# Redesigning a nanobody against an archaeal cupin

The target was a cupin type-2 domain-containing protein from an archaeon.

Target sequence: MKLTEIHKDKRGEILSVTGLKKFEEITIFTTKATYARGGCIHKKNSEHLCVVEGKINYVYEVYQHSKILKAGQSITISPNTPHYFIALEDSVVLEWGATAKEKKEKYLKFREIVEKINEKNKS

Starting nanobody (numbered sequentially along the chain, as is the target): EVQLVESGGGLVQAGGSLRLSCAASGSISRIHDVGWYRQAPGKQRVVVASINSSGEIDYSNSVKGRFTISRDNAKNTVYLQMNSLKPEDTAVYYCWLILRNVGLYWGQGTQVTVSS

Co-folded model of the target and the binder:
Amino acid sequence: MKLTEIHKDKRGEILSVTGLKKFEEITIFTTKATYARGGCIHKKNSEHLCVVEGKINYVYEVYQHSKILKAGQSITISPNTPHYFIALEDSVVLEWGATAKEKKEKYLKFREIVEKINEKNKS
Amino acid sequence: EVQLVESGGGLVQAGGSLRLSCAASGSISRIHDVGWYRQAPGKQRVVVASINSSGEIDYSNSVKGRFTISRDNAKNTVYLQMNSLKPEDTAVYYCWLILRNVGLYWGQGTQVTVSS
């Protein structure tokens, strides 16, 4: 089992855990309050998300369903379900199900929302 | 083309109350999520209150029990009732909303200053 930092920016860090028997990767997101992450879609695998610390508003599906998730709560989404989240507090979130080899695709409507949220936070 | 206008900010003594309003105008399709965040100079932004598309209401721990978010769908207006105000509540308060399949919109902000 190996932990690797794969990204770091003003929002926090993204870490990858590999070598697990039942799935190839866990991604750990740290996200400061008011920032957003995601805006992607997975074509092949279900994705699982669990909030370890903090609180997020998780937005999914083309109709933009929302669900508030706090520490200890999780959600599973089917393939072809676009999603993103906004951190309501400084948060630590685990995400898994998609493999490290599966290419994540952007879902433009949600990518634009995520980018607008994060751009507003810079000013 | 949605515009948001905040009002109701101002100067108030500690222990006082203010009611913020955020009126949405323009071509409004379907509002999914609404909320308020605040930012003081040199400090991080804090989401103080929100109502999501499922009707779930969330408050930050720092304002829970003191602030109340509400909305009036007939007037396309979101409110933040702020009671028992403290100097640490001093900030610019922004409303925001997410429209179905359109995007995120922000207000211009209204200053709240709480003196001791």

Every structure and binding outcome here came from computation, not experiment.

## 1. Asp33→Thr and Gly103→Phe

The starting nanobody served as the reference. Its Asp33, in CDR1, hydrogen-bonded to the target's strand residues Asn57 and Ser66, while Gly103, in CDR3, grazed the target's Ile113. When both replacements were introduced, what we saw was looser predicted binding.

The candidate could not be placed reliably on the target. Phenylalanine may have crowded the space around the glycine, or threonine may have suited the strands poorly.

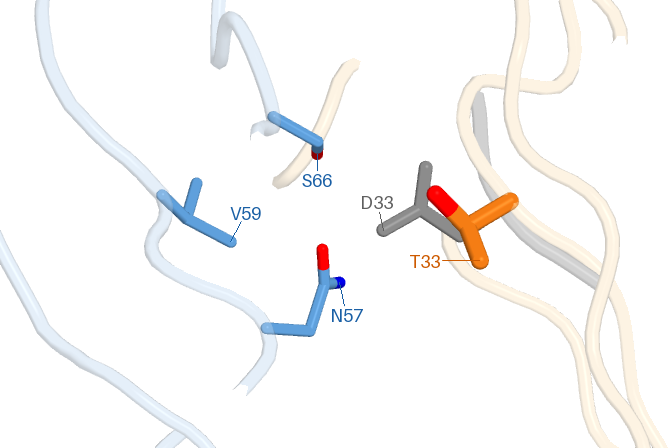
Asp33→Thr, laid onto the reference pose near target Asn57, Val59 and Ser66, with the old side chain gray, the new one orange and target residues blue. Throughout, dashed lines are the polar contacts of just the one model drawn; the discussion ignores those that don't recur across predictions.

## 2. Ser53→Ile and Tyr105→Trp

Ser53, in CDR2, hydrogen-bonded to the target's Ser66, including its backbone. Tyr105, in CDR3, had no lasting contact. For this candidate, predicted binding stayed about the same, and the reference was kept.

Ile53 rested against the target's Gln64, His65 and Ser66 and hydrogen-bonded to Ser66 through its own backbone. Trp105 stayed clear, and the binder's Asp33 lost its bond to Ser66. New packing may have offset lost polar contacts.

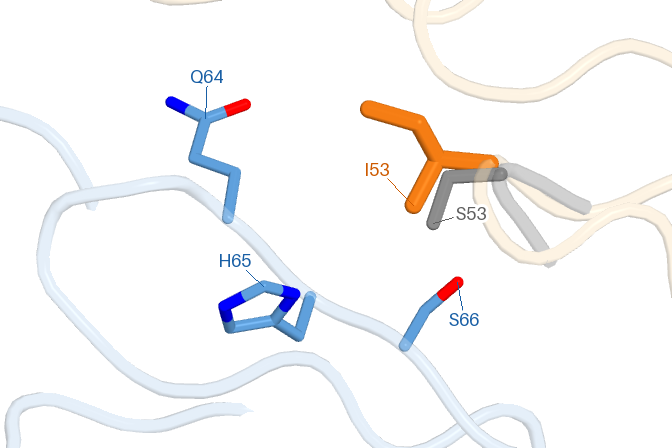
Ser53→Ile beside target Gln64, His65 and Ser66.

## 3. Asp58→Glu, Ile98→Asp, Asn101→Met and Leu104→Val

Asp58, in CDR2, formed a salt bridge with the target's Lys55 and lay against Ile68 and Leu88. In CDR3, Ile98 brushed the target's Gln64 and Tyr84, Asn101 brushed Gln64 and Lys109, and Leu104 leaned on the helix residue Ile117. Against the reference, these replacements lowered predicted affinity.

No dependable pose emerged. A charge at the formerly hydrophobic position 98 may have been costly, as may a longer acid at 58, but the effects could not be separated.

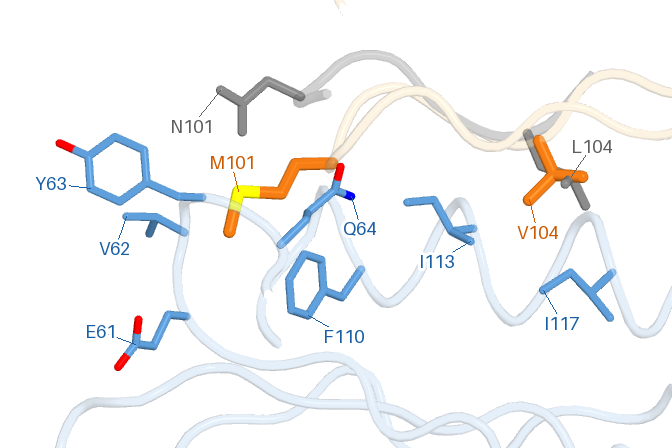
Leu104→Val and Asn101→Met, laid onto the reference pose near target Tyr63, Gln64, Ile113 and Ile117.

## 4. Asn52→Met and Glu56→Trp

In CDR2, Asn52 sat against the target's Ser66, while Glu56 lay along the target's Ile68 and hydrogen-bonded to its backbone. Introducing the pair gave a decline in predicted binding.

The pose became uncertain. Exposed backbone along a strand favors polar partners, which these larger, more hydrophobic side chains probably failed to provide.

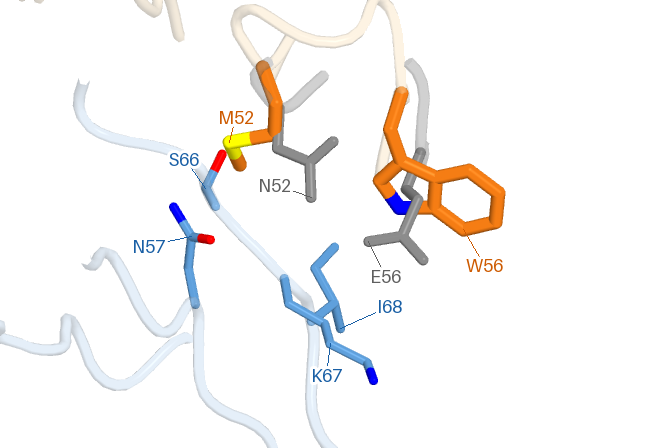
Asn52→Met and Glu56→Trp beside target Asn57, Ser66, Lys67 and Ile68.

## 5. Ser50→Asp, Asn52→Lys, Asp58→Ser and Arg100→Leu

This candidate changed Asn52, against the target's Ser66, and Asp58, paired with the target's Lys55. It also changed Ser50 in CDR2, which skimmed the target's Leu88, and Arg100 in CDR3, which skimmed the target's Tyr63 and Gln64. The outcome for predicted binding was a decline.

The placement was unreliable. Removing the salt bridge while bringing a lysine toward the target's own lysines was one plausible cause.

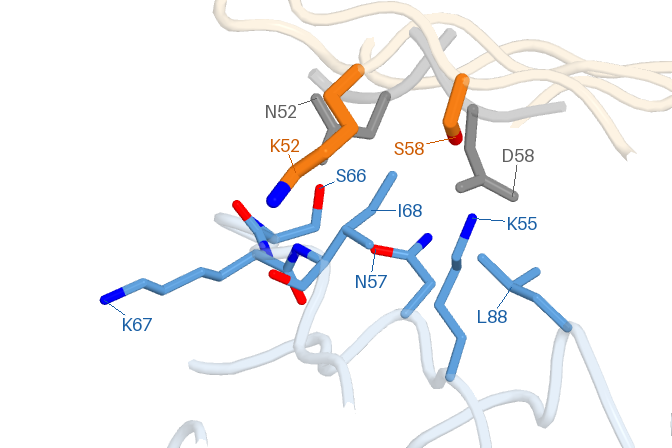
Asn52→Lys and Asp58→Ser near target Lys55, Asn57, Ser66 and Ile68.

## 6. Val102→Ser

Val102, in CDR3, made no persistent contact with the target. When serine was introduced, we saw tighter predicted binding, and this candidate became the reference.

Ser102 was also out of contact, and the binder's Asp33 lost its hydrogen bond to the target's Ser66, so the contacts did not explain the gain. A small polar residue may simply have suited the loop better.

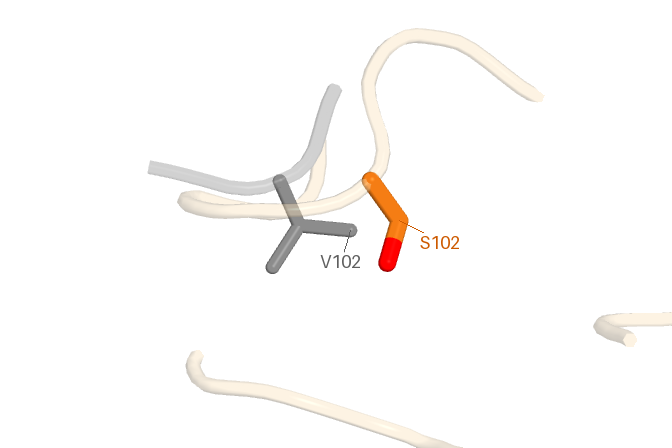
Val102→Ser, with no target residue close enough to be drawn.

## 7. Ser54→His and Leu104→Arg

Ser54, in CDR2, hydrogen-bonded to the backbone of the target's Ser66, and Leu104 now rested on the target's Lys116 and Ile117. For this candidate, predicted binding deteriorated sharply.

No trustworthy pose was found. Arginine would have brought positive charge to a lysine-bearing helix, and histidine may have been too bulky beside the strand.

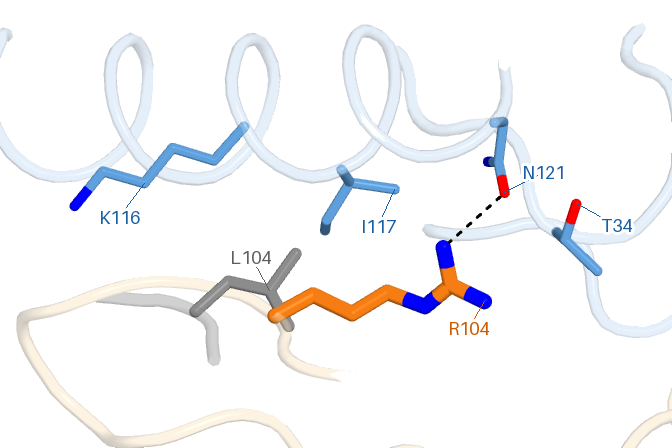
Leu104→Arg near target Thr34, Lys116, Ile117 and Asn121.

## 8. Asn52→Leu

In the reference, Asn52 hydrogen-bonded to the target's Asn57 as well as touching Ser66. Against that baseline, leucine lowered predicted affinity.

The complex lost its well-defined pose. Leucine resembles asparagine in shape but cannot form side-chain hydrogen bonds, so this single replacement suggested that the amide mattered.

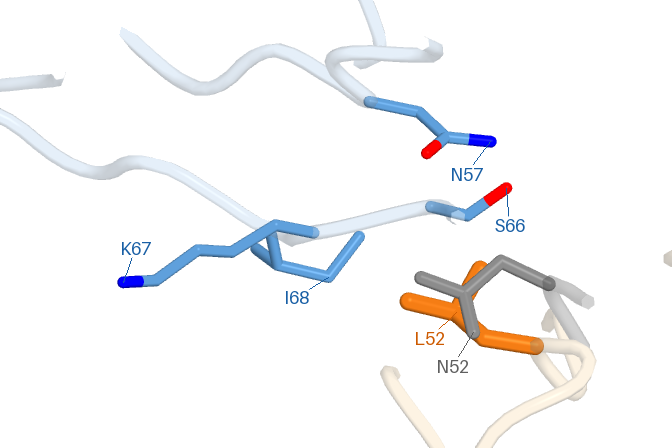
Asn52→Leu beside target Asn57, Ser66, Lys67 and Ile68.

## 9. Asn52→Thr

The same asparagine, bonded to the target's Asn57, was exchanged for a smaller polar residue. Introducing threonine gave a steep decline in predicted binding.

Again the pose was doubtful. Polarity alone seemed insufficient, perhaps because a short, branched side chain could not reproduce the amide's reach and geometry.

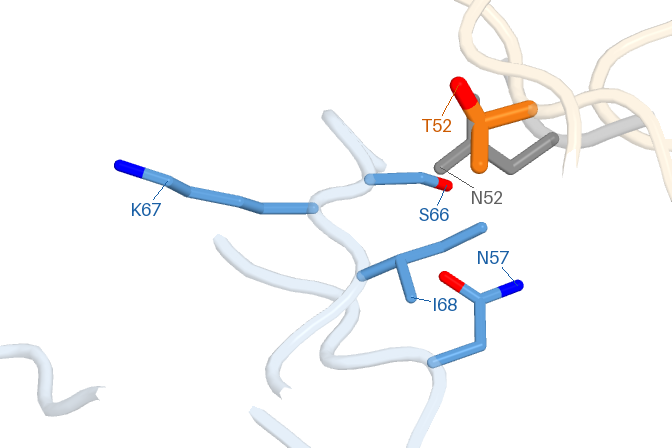
Asn52→Thr beside target Asn57, Ser66, Lys67 and Ile68.

## 10. Ile57→Leu and Tyr59→Lys

Two peripheral CDR2 residues were changed: Ile57, which just reached the target's Ile68, and Tyr59, which just reached the target's Lys55. The outcome for predicted binding was a decline.

Both new residues kept those faint contacts, but the binder's Ile98 lost its packing against the target's Ile113. The replacements may have subtly altered how the nanobody sat, although the contacts gave no clear cause.

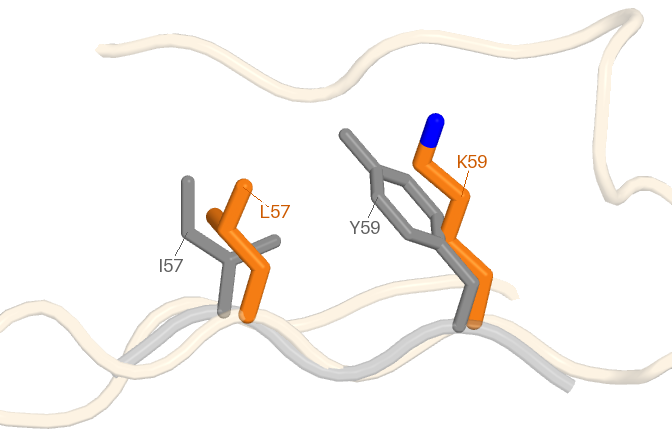
Tyr59→Lys and Ile57→Leu, with no target residue close enough to be drawn.

## 11. Ser53→Tyr and Tyr59→Trp

Ser53 now hydrogen-bonded to the target's Ser66 and to the backbones of Gln64 and Ser66, while Tyr59 grazed the target's Lys55. When both were replaced, we saw looser predicted binding.

Tyr53 lay against the target's His65 without those bonds, Trp59 remained marginal, and the binder's Gln44 lost a hydrogen bond to the target's Asp90. Isoleucine at 53 had retained a bond to Ser66, which may explain why that candidate fared better.

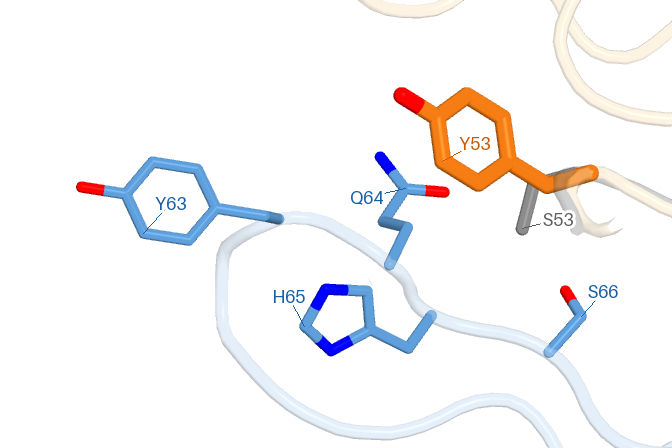
Ser53→Tyr beside target Tyr63, Gln64, His65 and Ser66.

## 12. Asn52→Phe, Ser54→Asp, Asn101→Tyr and Ser102→Asn

Asn52 and Ser54 bonded to the target's Asn57 and Ser66, respectively. Asn101 lightly touched the target's Lys109, and Ser102 had no regular partner. For this candidate, predicted binding deteriorated greatly.

No convincing pose remained. Given candidates 8 and 9, losing Asn52 could have been enough, though the other replacements may have contributed.

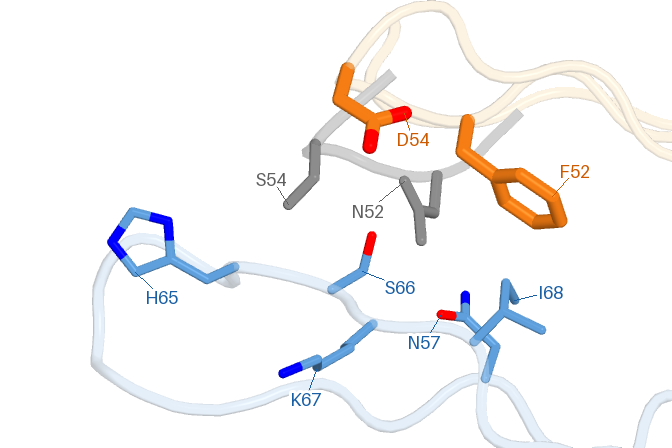
Asn52→Phe and Ser54→Asp near target Asn57, His65, Ser66 and Ile68.

## 13. Ser54→Ala and Leu104→Ala

Ser54 bonded to the backbone of the target's Ser66, and Leu104 pressed against the target's Lys116 and Ile117. Relative to the reference, the two alanines raised predicted affinity, and both were carried forward.

Each alanine made only light contact, Ala54 with the target's Ser66 and Ala104 with Ile113, Lys116 and Ile117. The framework residue Trp106 gained packing against the target's Lys116, while the binder's Arg45 lost a bond to the backbone of the target's Lys120. Smaller side chains may have let the surfaces settle together, but neither replacement was tested alone.

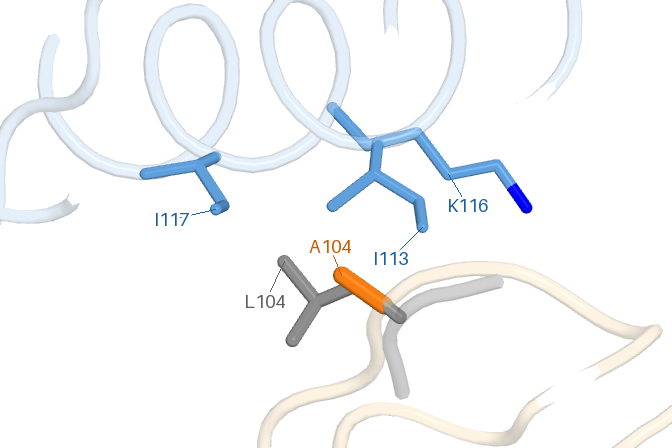
Leu104→Ala beside target Ile113, Lys116 and Ile117.

## 14. Ser50→Thr, Asn52→Ser, Asp58→Gly and Ala104→Val

Ser50 brushed the target's Leu88, Asn52 engaged the target's Asn57 and Ser66, Asp58 paired with the target's Lys55, and Ala104 skimmed the helix. Introducing these replacements gave a large decline in predicted binding.

The nanobody could not be positioned with any certainty. Losing the amide at 52 and the salt bridge at 58 together probably deprived CDR2 of its polar anchors.

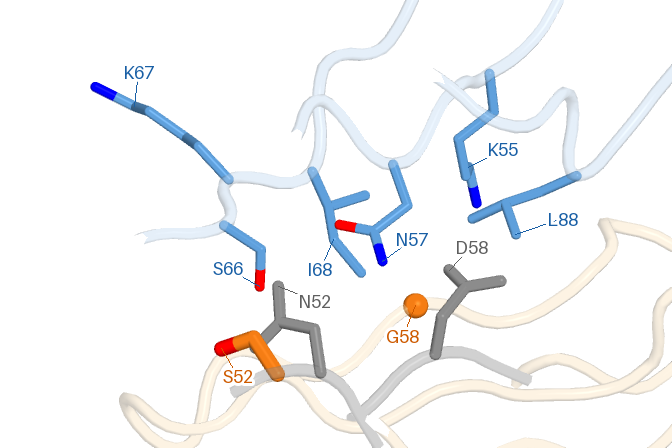
Asn52→Ser and Asp58→Gly near target Lys55, Asn57, Ser66 and Ile68.

## 15. Asp33→Phe

Asp33, by now only loosely touching the target's Asn57, Val59, Ser66 and Tyr84, was changed to phenylalanine. The outcome for predicted binding was an improvement, making this the new reference.

Phe33 nestled against the target's Asn57, Ile86 and Leu88. The binder's Trp96 gained contact with the target's Thr34 and Ile86, although the binder's Arg100 left the target's Tyr63. The ring probably covered a hydrophobic patch that aspartate, and the small threonine of candidate 1, could not fill.

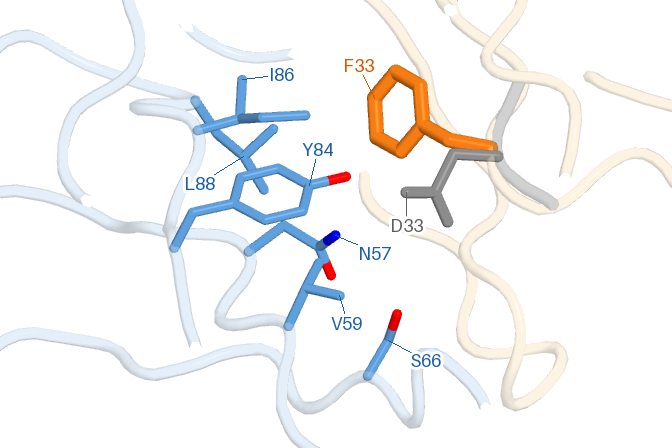
Asp33→Phe among target Asn57, Ser66, Tyr84, Ile86 and Leu88.

## 16. Ile28→Val, Arg30→Asn, Leu99→Ile and Asn101→Asp

Ile28 and Arg30 in CDR1 and Leu99 in CDR3 had no lasting contacts, and Asn101 grazed the target's Lys109. When all four were replaced, we saw tighter predicted binding, and the candidate became the reference.

The pose shifted. Asn30 hydrogen-bonded to the target's Tyr63 and the backbone of Asp101 to the target's Lys116, while Val28 and Ile99 stayed clear. The binder's His32 moved from the target's Gln64 to Tyr63. Its Tyr37 gained a bond to the backbone of the target's Leu88, and its Asn52 gained one to the target's Ser66. The binder's Phe33 and Arg45 lost packing on the target's Ile86 and Thr34, respectively. The new bonds plausibly outweighed these losses, but no single replacement could be credited.

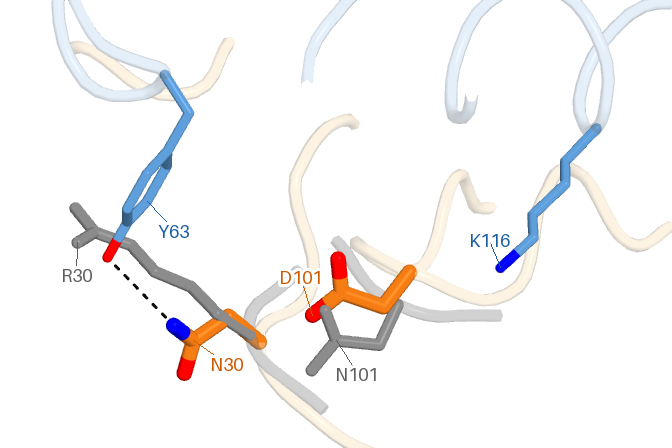
Asn101→Asp and Arg30→Asn near target Tyr63 and Lys116, with the previous binder laid onto the new pose.

## What this target wants from a binder

Candidate 16 was the best overall, with a confidently modelled interface and far better predicted binding than the start. It carried Ile28→Val, Arg30→Asn, Asp33→Phe, Ser54→Ala, Leu99→Ile, Asn101→Asp, Val102→Ser and Leu104→Ala.

Final sequence: EVQLVESGGGLVQAGGSLRLSCAASGSVSNIHFVGWYRQAPGKQRVVVASINSAGEIDYSNSVKGRFTISRDNAKNTVYLQMNSLKPEDTAVYYCWLIIRDSGAYWGQGTQVTVSS

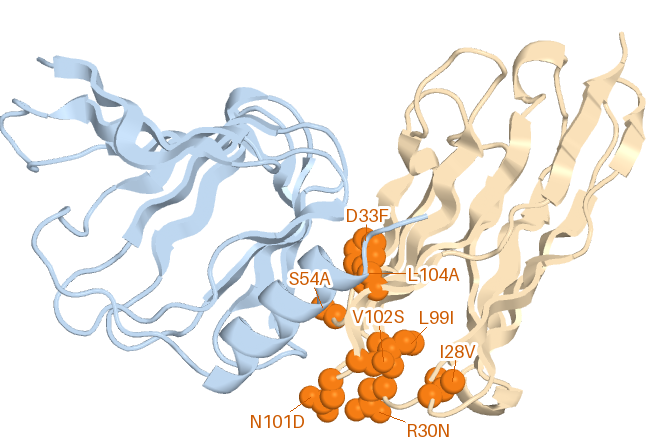
The final complex, with the target pale blue, the binder pale orange and side chains that differ from the start as orange spheres.

Along the target's strands, the predictions favored precise polar contacts from CDR2. The clearest requirement was asparagine at 52, bonded to the target's Asn57 and Ser66. Ser53 and the backbone of Ala54 also bonded to the target's Ser66, and Glu56 to the backbone of the target's Ile68. Asp58 formed salt bridges with the target's Lys55 and Lys70; every candidate that replaced it fared worse, though always with other changes.

Over the target's Thr34, Ile86 and Leu88, the predictions favored aromatic and hydrophobic side chains: Phe33, supported by Tyr37, Val47, Trp96, Ile98 and Trp106. The binder's Asn30, His32 and Arg100 gathered around the target's Tyr63. Near the target's Lys116 and Ile117, the favored CDR3 had aspartate at 101 and alanine at 104, with serine at 102 out of contact.

The predictions argued most firmly against replacing Asn52. More tentatively, since these changes came in combinations, they disfavored removing the acid at 58, placing large rings at 53, 54 or 56, and bringing positive charge to position 104 beside the target's helical lysines.